A tryptophan on one of the target's strands meets a CDR3 leucine of the starting nanobody, in a site that mixes aromatic and aliphatic side chains with charged ones. The target is a Bacteroidota sequence annotated as nicotinic acid mononucleotide adenyltransferase, possibly one domain of the protein. Every structure and binding outcome here is computed, with nothing measured in the laboratory.

Target sequence: MKTMINLVVVGFLMAFGAQAQSTSVYEKVGDQIKVTRYFENSDQVKEVGFFKDGKSHGQWTEYSASGEIRVEATYVEGKKEGAWFVWSDDRKTLHEVNYQANSIANHREWSLAQENLRVEK

Starting nanobody: QVQLQESGGGLVQAGGSLRLSCAASGRTSSDFVMGWFRQAPGKEREFVAAVDWDGGSTYNADSVKGRFTISRDNAKNTVSLQMNSLKPEDTAVYYCAADWAPLIGLGDYSYWGQGTQVTVSS

The predicted pose of the binder on its target:
Amino acid sequence: MKTMINLVVVGFLMAFGAQAQSTSVYEKVGDQIKVTRYFENSDQVKEVGFFKDGKSHGQWTEYSASGEIRVEATYVEGKKEGAWFVWSDDRKTLHEVNYQANSIANHREWSLAQENLRVEK
Amino acid sequence: QVQLQESGGGLVQAGGSLRLSCAASGRTSSDFVMGWFRQAPGKEREFVAAVDWDGGSTYNADSVKGRFTISRDNAKNTVSLQMNSLKPEDTAVYYCAADWAPLIGLGDYSYWGQGTQVTVSS
Repeated sequence: MKTMINLVVVGFLMAFGAQAQSTSVYEKVGDQIKVTRYFENSDQVKEVGFFKDGKSHGQWTEYSASGEIRVEATYVEGKKEGAWFVWSDDRKTLHEVNYQANSIANHREWSLAQENLRVEK
Repeated sequence: QVQLQESGGGLVQAGGSLRLSCAASGRTSSDFVMGWFRQAPGKEREFVAAVDWDGGSTYNADSVKGRFTISRDNAKNTVSLQMNSLKPEDTAVYYCAADWAPLIGLGDYSYWGQGTQVTVSS
């Protein structure tokens, strides 16, 4: 039934146009739907991603209000997959979260000043 | 291994208030997005509210906007949901959820609590 939520969002907006035009823009790109979401009352992009067959798919990127990349992510068939890179709020730490179908397989932490691989306990 | 434990549920009269709390333990992070979902009997789980990783950006479902307020205390690894002007339609099991970067309202969070019952009588 998670497909129901995705179908309502994608199907409704595609059928009636962009009712959330102030915060979200949808665009057909091949067999996928690209979404661009903005911070409220702002031209700053908050996230960009894709849907395929009504499910999150492909590359998803989230930005901070100041325009820095916060999250670089991948979905496959609506589930979090692969290596995700997530910046801490102070941007001193980069989290690498490895997903397998929404489950966290492992997590690594990279310090901005470090050149060597570190495994966070 | 992050564990989430909800508390604060119970029976309340319509128009009343409750405050839910969710304590996170284990390998927690202040960089999580944390939120609340709810599921009424016979219905699908639905989004209620979330607070972003910066502790300042919040999101509310339209059905609770203006009545529910989410807040987060990173020092205590807790997130709270203040529920005011409660209606019988708010009756549900409320779940705390956390993840690094979920699609806020989609329910693709990795960590979930066990749930706390909220019952609003007329």

Numbering runs sequentially along each chain, without an antibody numbering scheme. Each candidate is built from and compared with the baseline, the best design up to that point. All substitutions are in the binder.

## Candidate 1

Are S110D and Y111R, in CDR3, predicted to improve binding to the target?

Result: No, they make predicted binding worse. In the baseline, the binder's Ser110 hydrogen-bonds to the backbone of target Asn102, and both it and Tyr111 rest against target Ile104. The candidate has no reliable pose. Charged side chains may be poor neighbours for that isoleucine, though neither substitution is tested alone.

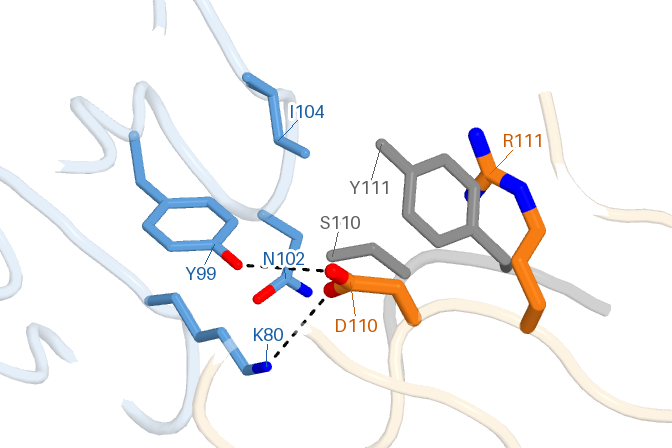
S110D and Y111R near target Asn102 and Ile104, with old side chains gray, new ones orange and target residues blue. The close-ups each come from a single predicted structure, whose polar contacts are dashed; the discussion ignores those that don't recur across predictions.

## Candidate 2

Would D31S in CDR1 with Y109R in CDR3 be expected to mature affinity?

Result: No, predicted affinity erodes sharply. The binder's Asp31 lies against target Ser88 and His95 and hydrogen-bonds to the histidine, while Tyr109 only grazes target Lys80. The new complex cannot be modelled with confidence. Serine may be too short to keep the histidine bond, and arginine may be repelled by the lysine.

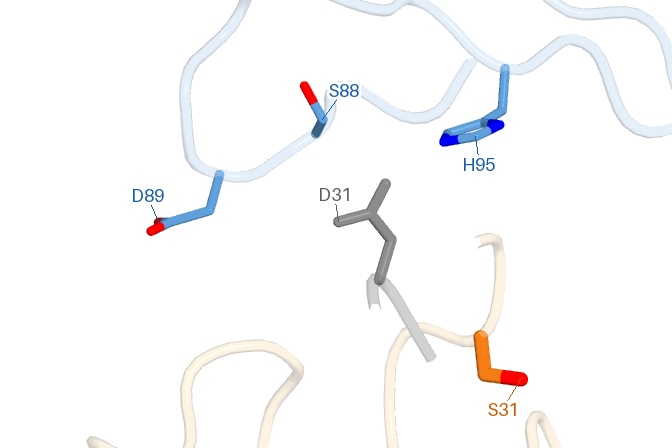
D31S laid onto the baseline pose, with target Ser88, Asp89 and His95.

## Candidate 3

Are D31Y in CDR1 and D99N in CDR3 predicted to disrupt association with the target?

Result: Yes, modelled association is severely disrupted. In the baseline, the binder's Asp31 bonds to target His95, and its Asp99 forms a salt bridge with target Lys80 and a hydrogen bond with target Tyr99. No dependable pose emerges for the candidate. Asparagine cannot form a salt bridge and tyrosine is much bulkier than aspartate, so either could be responsible.

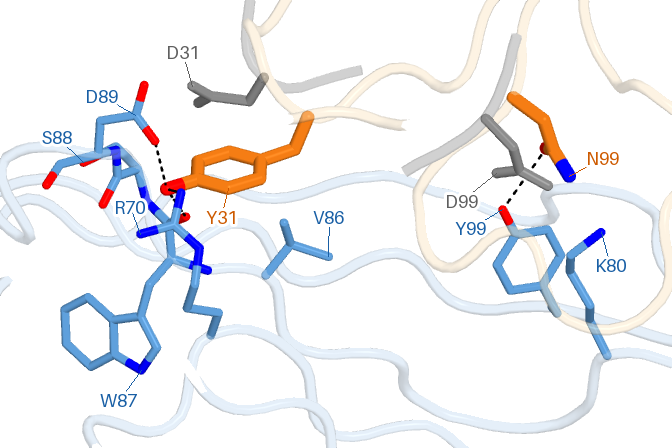
D31Y and D99N with target Lys80, Ser88, Asp89 and Tyr99.

## Candidate 4

Going by the predictions, should I prioritize D99E, D108F and Y111Q, all in CDR3?

Result: No, deprioritize them; predicted binding falls. The binder's Asp99 and Asp108 both engage target Lys80, by a salt bridge and a backbone hydrogen bond respectively, and Tyr111 sits on target Ile104. The candidate's placement is uncertain. Glutamate keeps the charge at 99 but lengthens its reach, while phenylalanine removes a nearby acid, so the arrangement around the lysine may suffer.

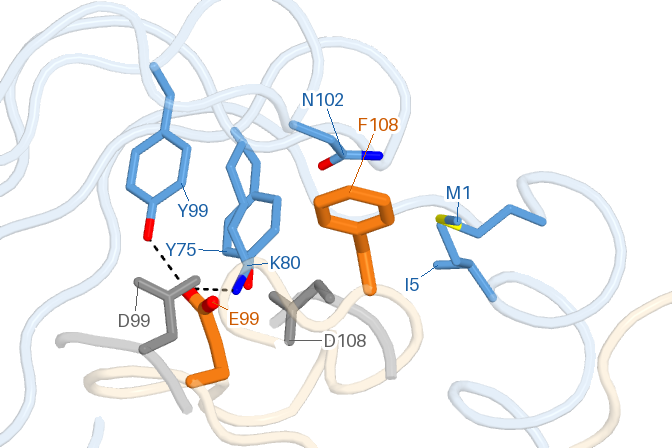
D99E and D108F with target Tyr75, Lys80 and Tyr99.

## Candidate 5

What predicted consequence do L103F and I104S, in CDR3, have for binding?

Result: Modelled binding becomes stronger, and this candidate becomes the baseline. The binder's Leu103 contacts target Trp60 and Tyr75. Phe103 keeps those partners and extends to Glu47, Thr61, Glu62, Val71, Ala73 and Trp84, suggesting that a broad, flat ring fills this aromatic patch more fully. The binder's Ile104 has no consistent partner, whereas Ser104 hydrogen-bonds to target Glu47, including through the backbone.

The pose also moves. The binder's Arg27 gains a salt bridge with target Glu109, its Asp52 escapes the like charge of target Glu62, and its Asp99 loses the bond to target Tyr99. Credit belongs to the pair of substitutions.

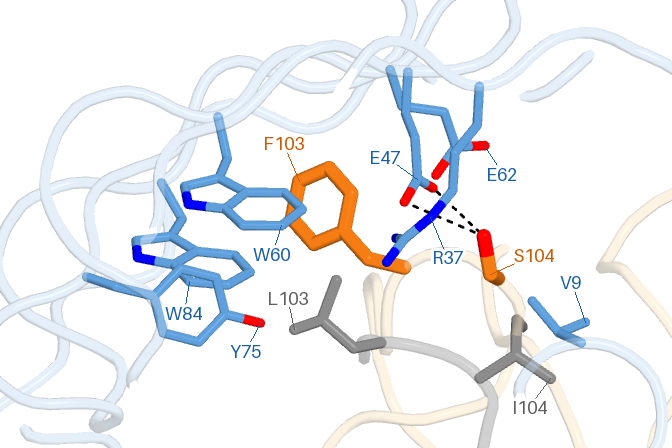
L103F and I104S with target Glu47, Trp60, Tyr75 and Trp84.

## Candidate 6

Are S57M in CDR2 and S110Q in CDR3 predicted to improve binding?

Result: Yes, predicted binding improves, and both join the baseline. The binder's Ser57 has no lasting contact, but the longer, nonpolar Met57 reaches target Phe39. Ser110, by now only brushing the target, becomes a glutamine that lies against target Ile104. The added packing plausibly outweighs the loss of binder Arg27's salt bridge as the pose adjusts.

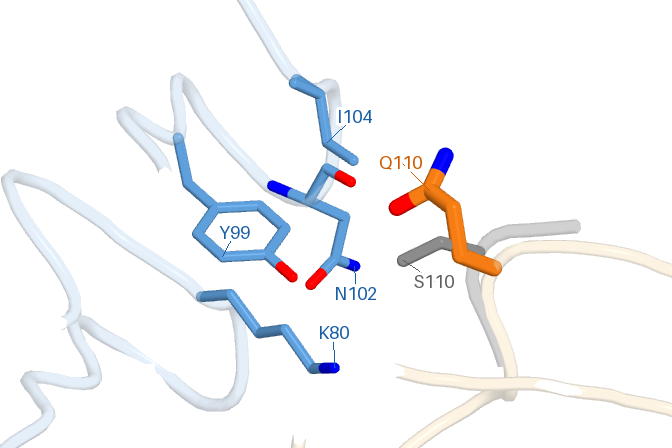
S110Q with target Lys80, Tyr99, Asn102 and Ile104.

## Candidate 7

Would D54T in CDR2, with W100F and L106T in CDR3, be expected to mature affinity?

Result: No, computed affinity drops steeply. Thr54 removes a like-charge pairing with target Asp89, which ought to help. Phe100 keeps the tryptophan's packing partners, target Val86, His95, Val97 and His107, and adds a backbone hydrogen bond to Arg70. Thr106 gives up the leucine's contacts with target Phe51 and Trp60, and the pose shifts. The smaller ring at 100 may cover its patch less well, but the contacts do not clearly explain so large a loss.

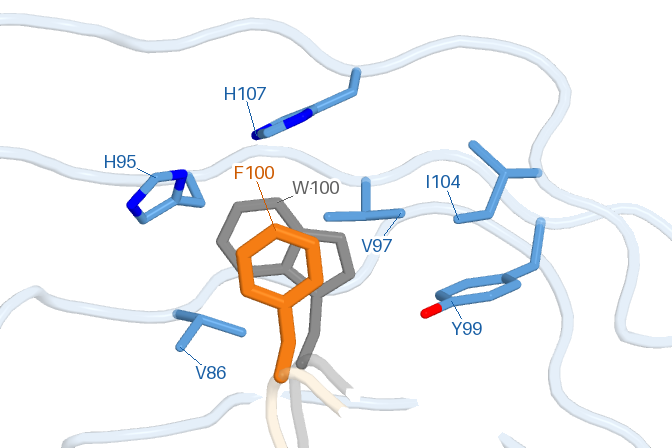
W100F with target Val86, His95, Val97 and His107.

## Candidate 8

Are D54R in CDR2 and Y111I in CDR3 predicted to disrupt association?

Result: Yes, association weakens in the model. Arg54 rests against target Asp89 in place of a like-charged aspartate, yet forms no salt bridge. Ile111 loses the tyrosine's light touch on target Ile104, and in the shifted pose the binder's Gln110 moves from that isoleucine to target Asn102. Uncovering the isoleucine may cost more than the charge reversal gains.

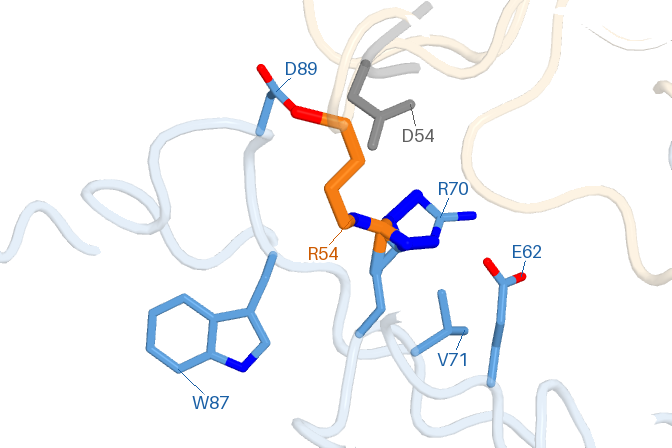
D54R with target Glu62, Arg70 and Asp89.

## Candidate 9

On predicted binding, should I prioritize D31S in CDR1 with W100T in CDR3?

Result: No, deprioritize them; predicted binding falls a long way. In the baseline, the binder's Asp31 bonds to target His95 and, through the backbone, to Arg70, while Trp100 spreads over target Val86, His95, Val97 and His107. The candidate finds no trustworthy pose. Threonine offers far less surface than tryptophan, and shrinking both neighbours of His95 probably undermines this side of the interface.

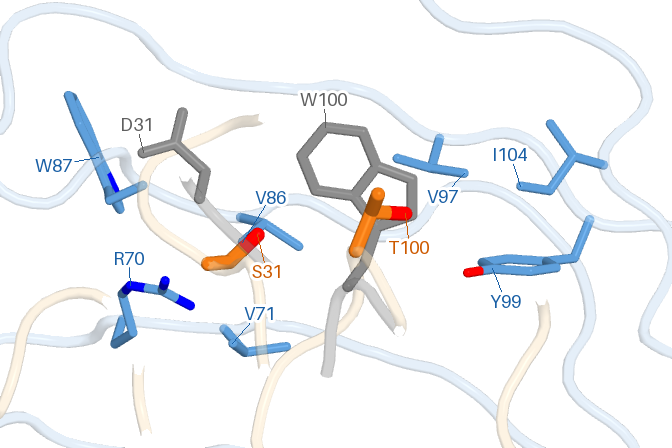
W100T and D31S laid onto the baseline pose, with target Arg70, Val86 and Val97.

## Candidate 10

What predicted consequence do F103A and S104A, in CDR3, have for binding?

Result: Modelled binding becomes much weaker. Ala103 still touches target Trp60 and Tyr75, with a backbone hydrogen bond to the latter, but loses the ring's wider contacts, including Val71 and Trp84. Ala104 loses the serine's hydrogen bonds to target Arg37 and Glu47. As the pose shifts, the binder's Leu106 leaves Trp60 and its Met57 gains target Lys46. Both the missing ring and the missing hydroxyl probably contribute.

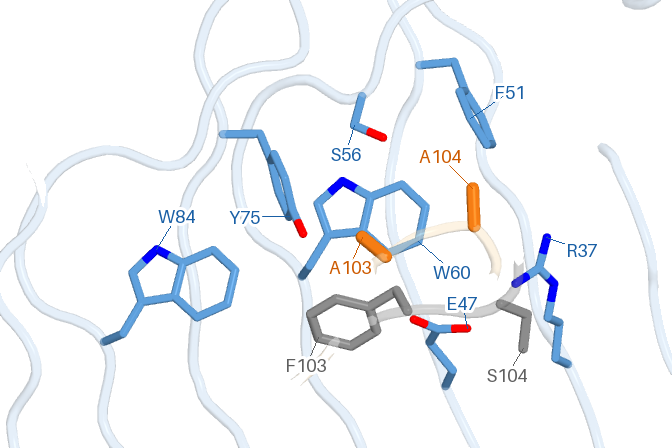
F103A and S104A with target Arg37, Glu47, Trp60, Tyr75 and Trp84.

## Candidate 11

Are V33T in CDR1, with G105D and L106F in CDR3, predicted to improve binding?

Result: Yes, computed binding improves, and these substitutions enter the baseline. None of the new residues holds a steady contact, and Phe106 even abandons the leucine's packing on target Phe51 and Trp60. The benefit therefore seems indirect, perhaps through loop shape.

In the new pose, the binder's Arg27 regains its salt bridge with target Glu109, Trp53 hydrogen-bonds to target Glu62 and meets Ser64, and Asp54 no longer sits near target Asp89. The binder's Asp31 leaves target Ser88, and Ser104 loses its backbone bond to target Glu47.

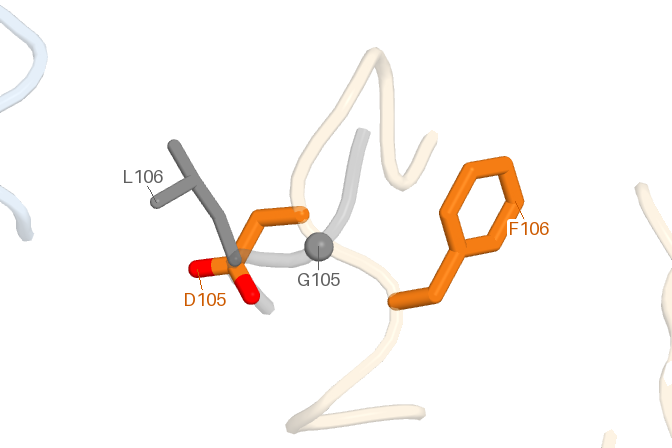
L106F and G105D with the old binder laid onto the new pose and no target residue close enough to draw.

## Candidate 12

Would D99N and P102G, in CDR3, be expected to mature affinity?

Result: No, predicted affinity erodes heavily. The binder's Asn99 only skims target Lys80, where aspartate makes a salt bridge. Pro102 has little contact itself, but replacing it with glycine may loosen the loop. Consistent with that, the pose shifts and neighbouring Ala101 loses its packing on target Val71 and its backbone bond to Lys80. The binder's Asp31 also stops packing against target His95, while Ser30 gains a backbone bond to target Arg70.

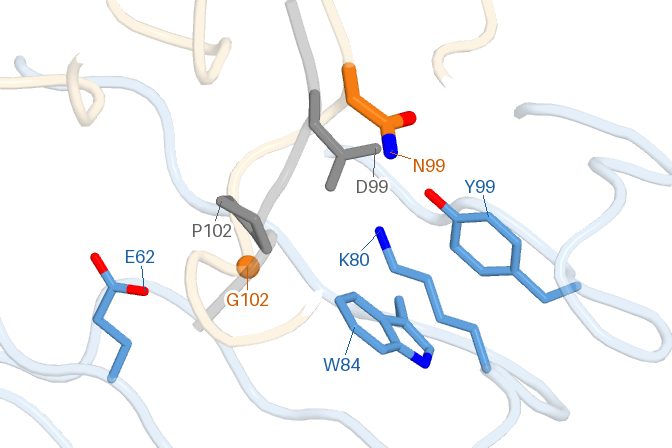
P102G and D99N with target Glu62, Lys80, Trp84 and Tyr99.

## Candidate 13

Are D31N in CDR1 and W100Y in CDR3 predicted to disrupt association?

Result: Yes, modelled association is badly disrupted. The binder's Asn31 still bonds to and packs against target His95, but Tyr100 retains only Val97 from the tryptophan's patch. Both positions lose their backbone bonds to target Arg70. With the change of pose, the binder's Trp53 leaves target Ser64 and Ala101 lets go of target Lys80. The contacts point mainly to the lost tryptophan, although the lost charge at 31 may matter too.

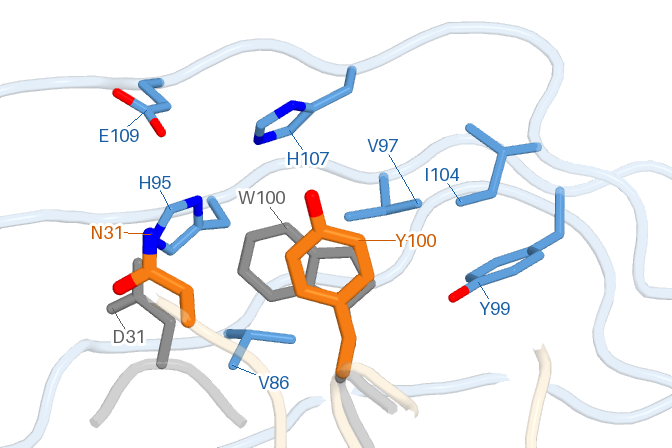
W100Y and D31N with target Val86, His95, Val97 and His107.

## Candidate 14

Do the predictions suggest prioritizing D52L in CDR2 with D99I and F103W in CDR3?

Result: No, deprioritize them; expected binding falls drastically. The baseline's Asp52 and Asp99 form salt bridges with target Lys46 and Lys80 respectively, which leucine and isoleucine cannot do. Tryptophan might also crowd the space that Phe103 fills beside target Trp60. Without a credible pose, these possibilities cannot be separated.

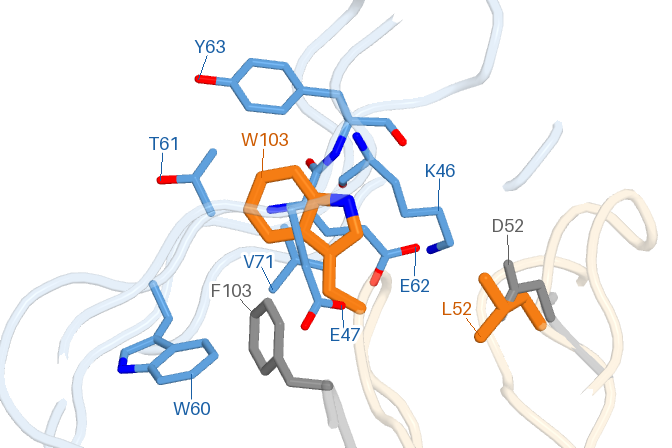
F103W and D52L laid onto the baseline pose, with target Lys46, Glu47, Trp60 and Val71.

## Candidate 15

What predicted consequence do Y59F in CDR2 and S104A in CDR3 have for binding?

Result: Computed binding becomes far weaker. Each substitution removes only a hydroxyl. The binder's Ala104 cannot keep the serine's hydrogen bond to target Arg37, and Phe59 loses the tyrosine's faint contact with target Lys46. The binder's Met57 also comes away from target Phe39. The serine bond is a likely factor, since candidate 10 also loses it, but S104A is never tested alone.

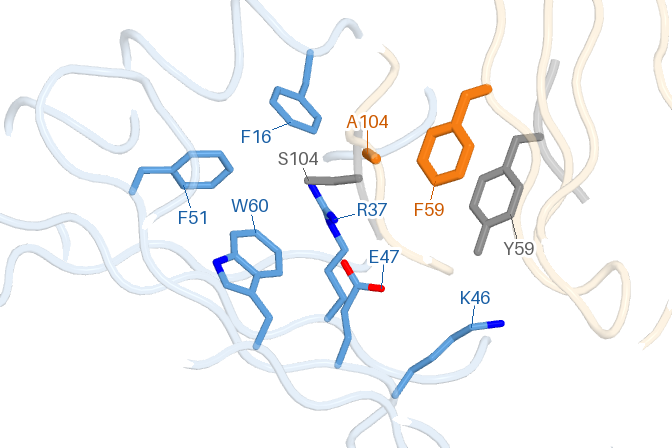
S104A and Y59F with target Arg37, Lys46 and Glu47.

## Candidate 16

Are S30T in CDR1 and D52T in CDR2 predicted to improve binding?

Result: No, they make predicted binding worse. Neither threonine keeps a regular contact. The binder's Ser30 is only marginally in touch with target Arg70 and Asp89, whereas Asp52 has a salt bridge with target Lys46, so losing the acid is the likelier cause.

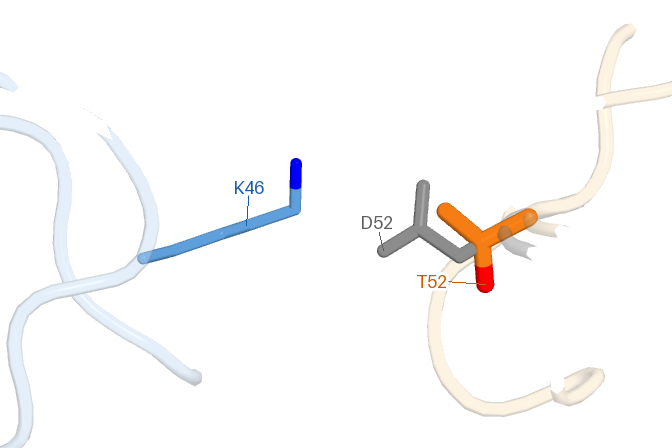
D52T with target Lys46.

## What the predictions favor

The best design is candidate 11, which carries V33T, S57M, L103F, I104S, G105D, L106F and S110Q. It has a confidently modelled interface and is predicted to bind far better than the starting nanobody.

Final sequence: QVQLQESGGGLVQAGGSLRLSCAASGRTSSDFTMGWFRQAPGKEREFVAAVDWDGGMTYNADSVKGRFTISRDNAKNTVSLQMNSLKPEDTAVYYCAADWAPFSDFGDYQYWGQGTQVTVSS

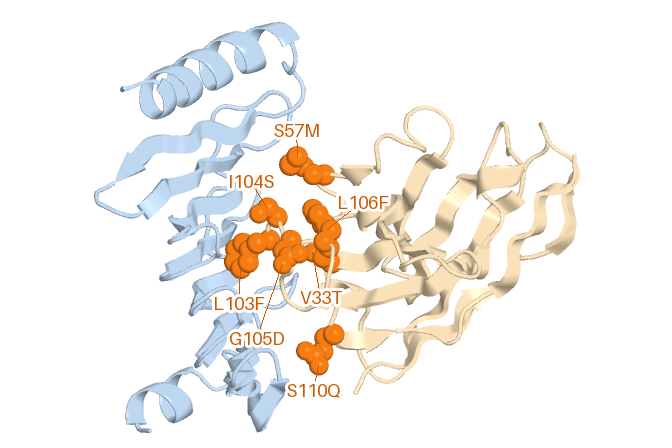
The whole final complex, with the target pale blue, the binder pale orange and side chains that differ from the start as orange spheres.

The predictions favor an aromatic core in CDR3: phenylalanine at binder position 103 against target Trp60, Tyr75 and Trp84, and tryptophan at 100 across target Val86, His95, Val97 and His107. Around it, they favor aspartates at 52 and 99 for target Lys46 and Lys80, aspartate at 31 for target His95, and a serine hydroxyl at 104 for target Arg37. At the edges, binder Arg27 pairs with target Glu109 and Trp53 with Glu62, while the long, uncharged Met57 and Gln110 reach target Phe39 and Ile104.

The models argue against shrinking either core aromatic, neutralizing those aspartates, removing the hydroxyl at 104 or swapping Pro102 for glycine. Because every candidate combines substitutions, these preferences are inferences, best supported where the same position is changed repeatedly with the same predicted outcome.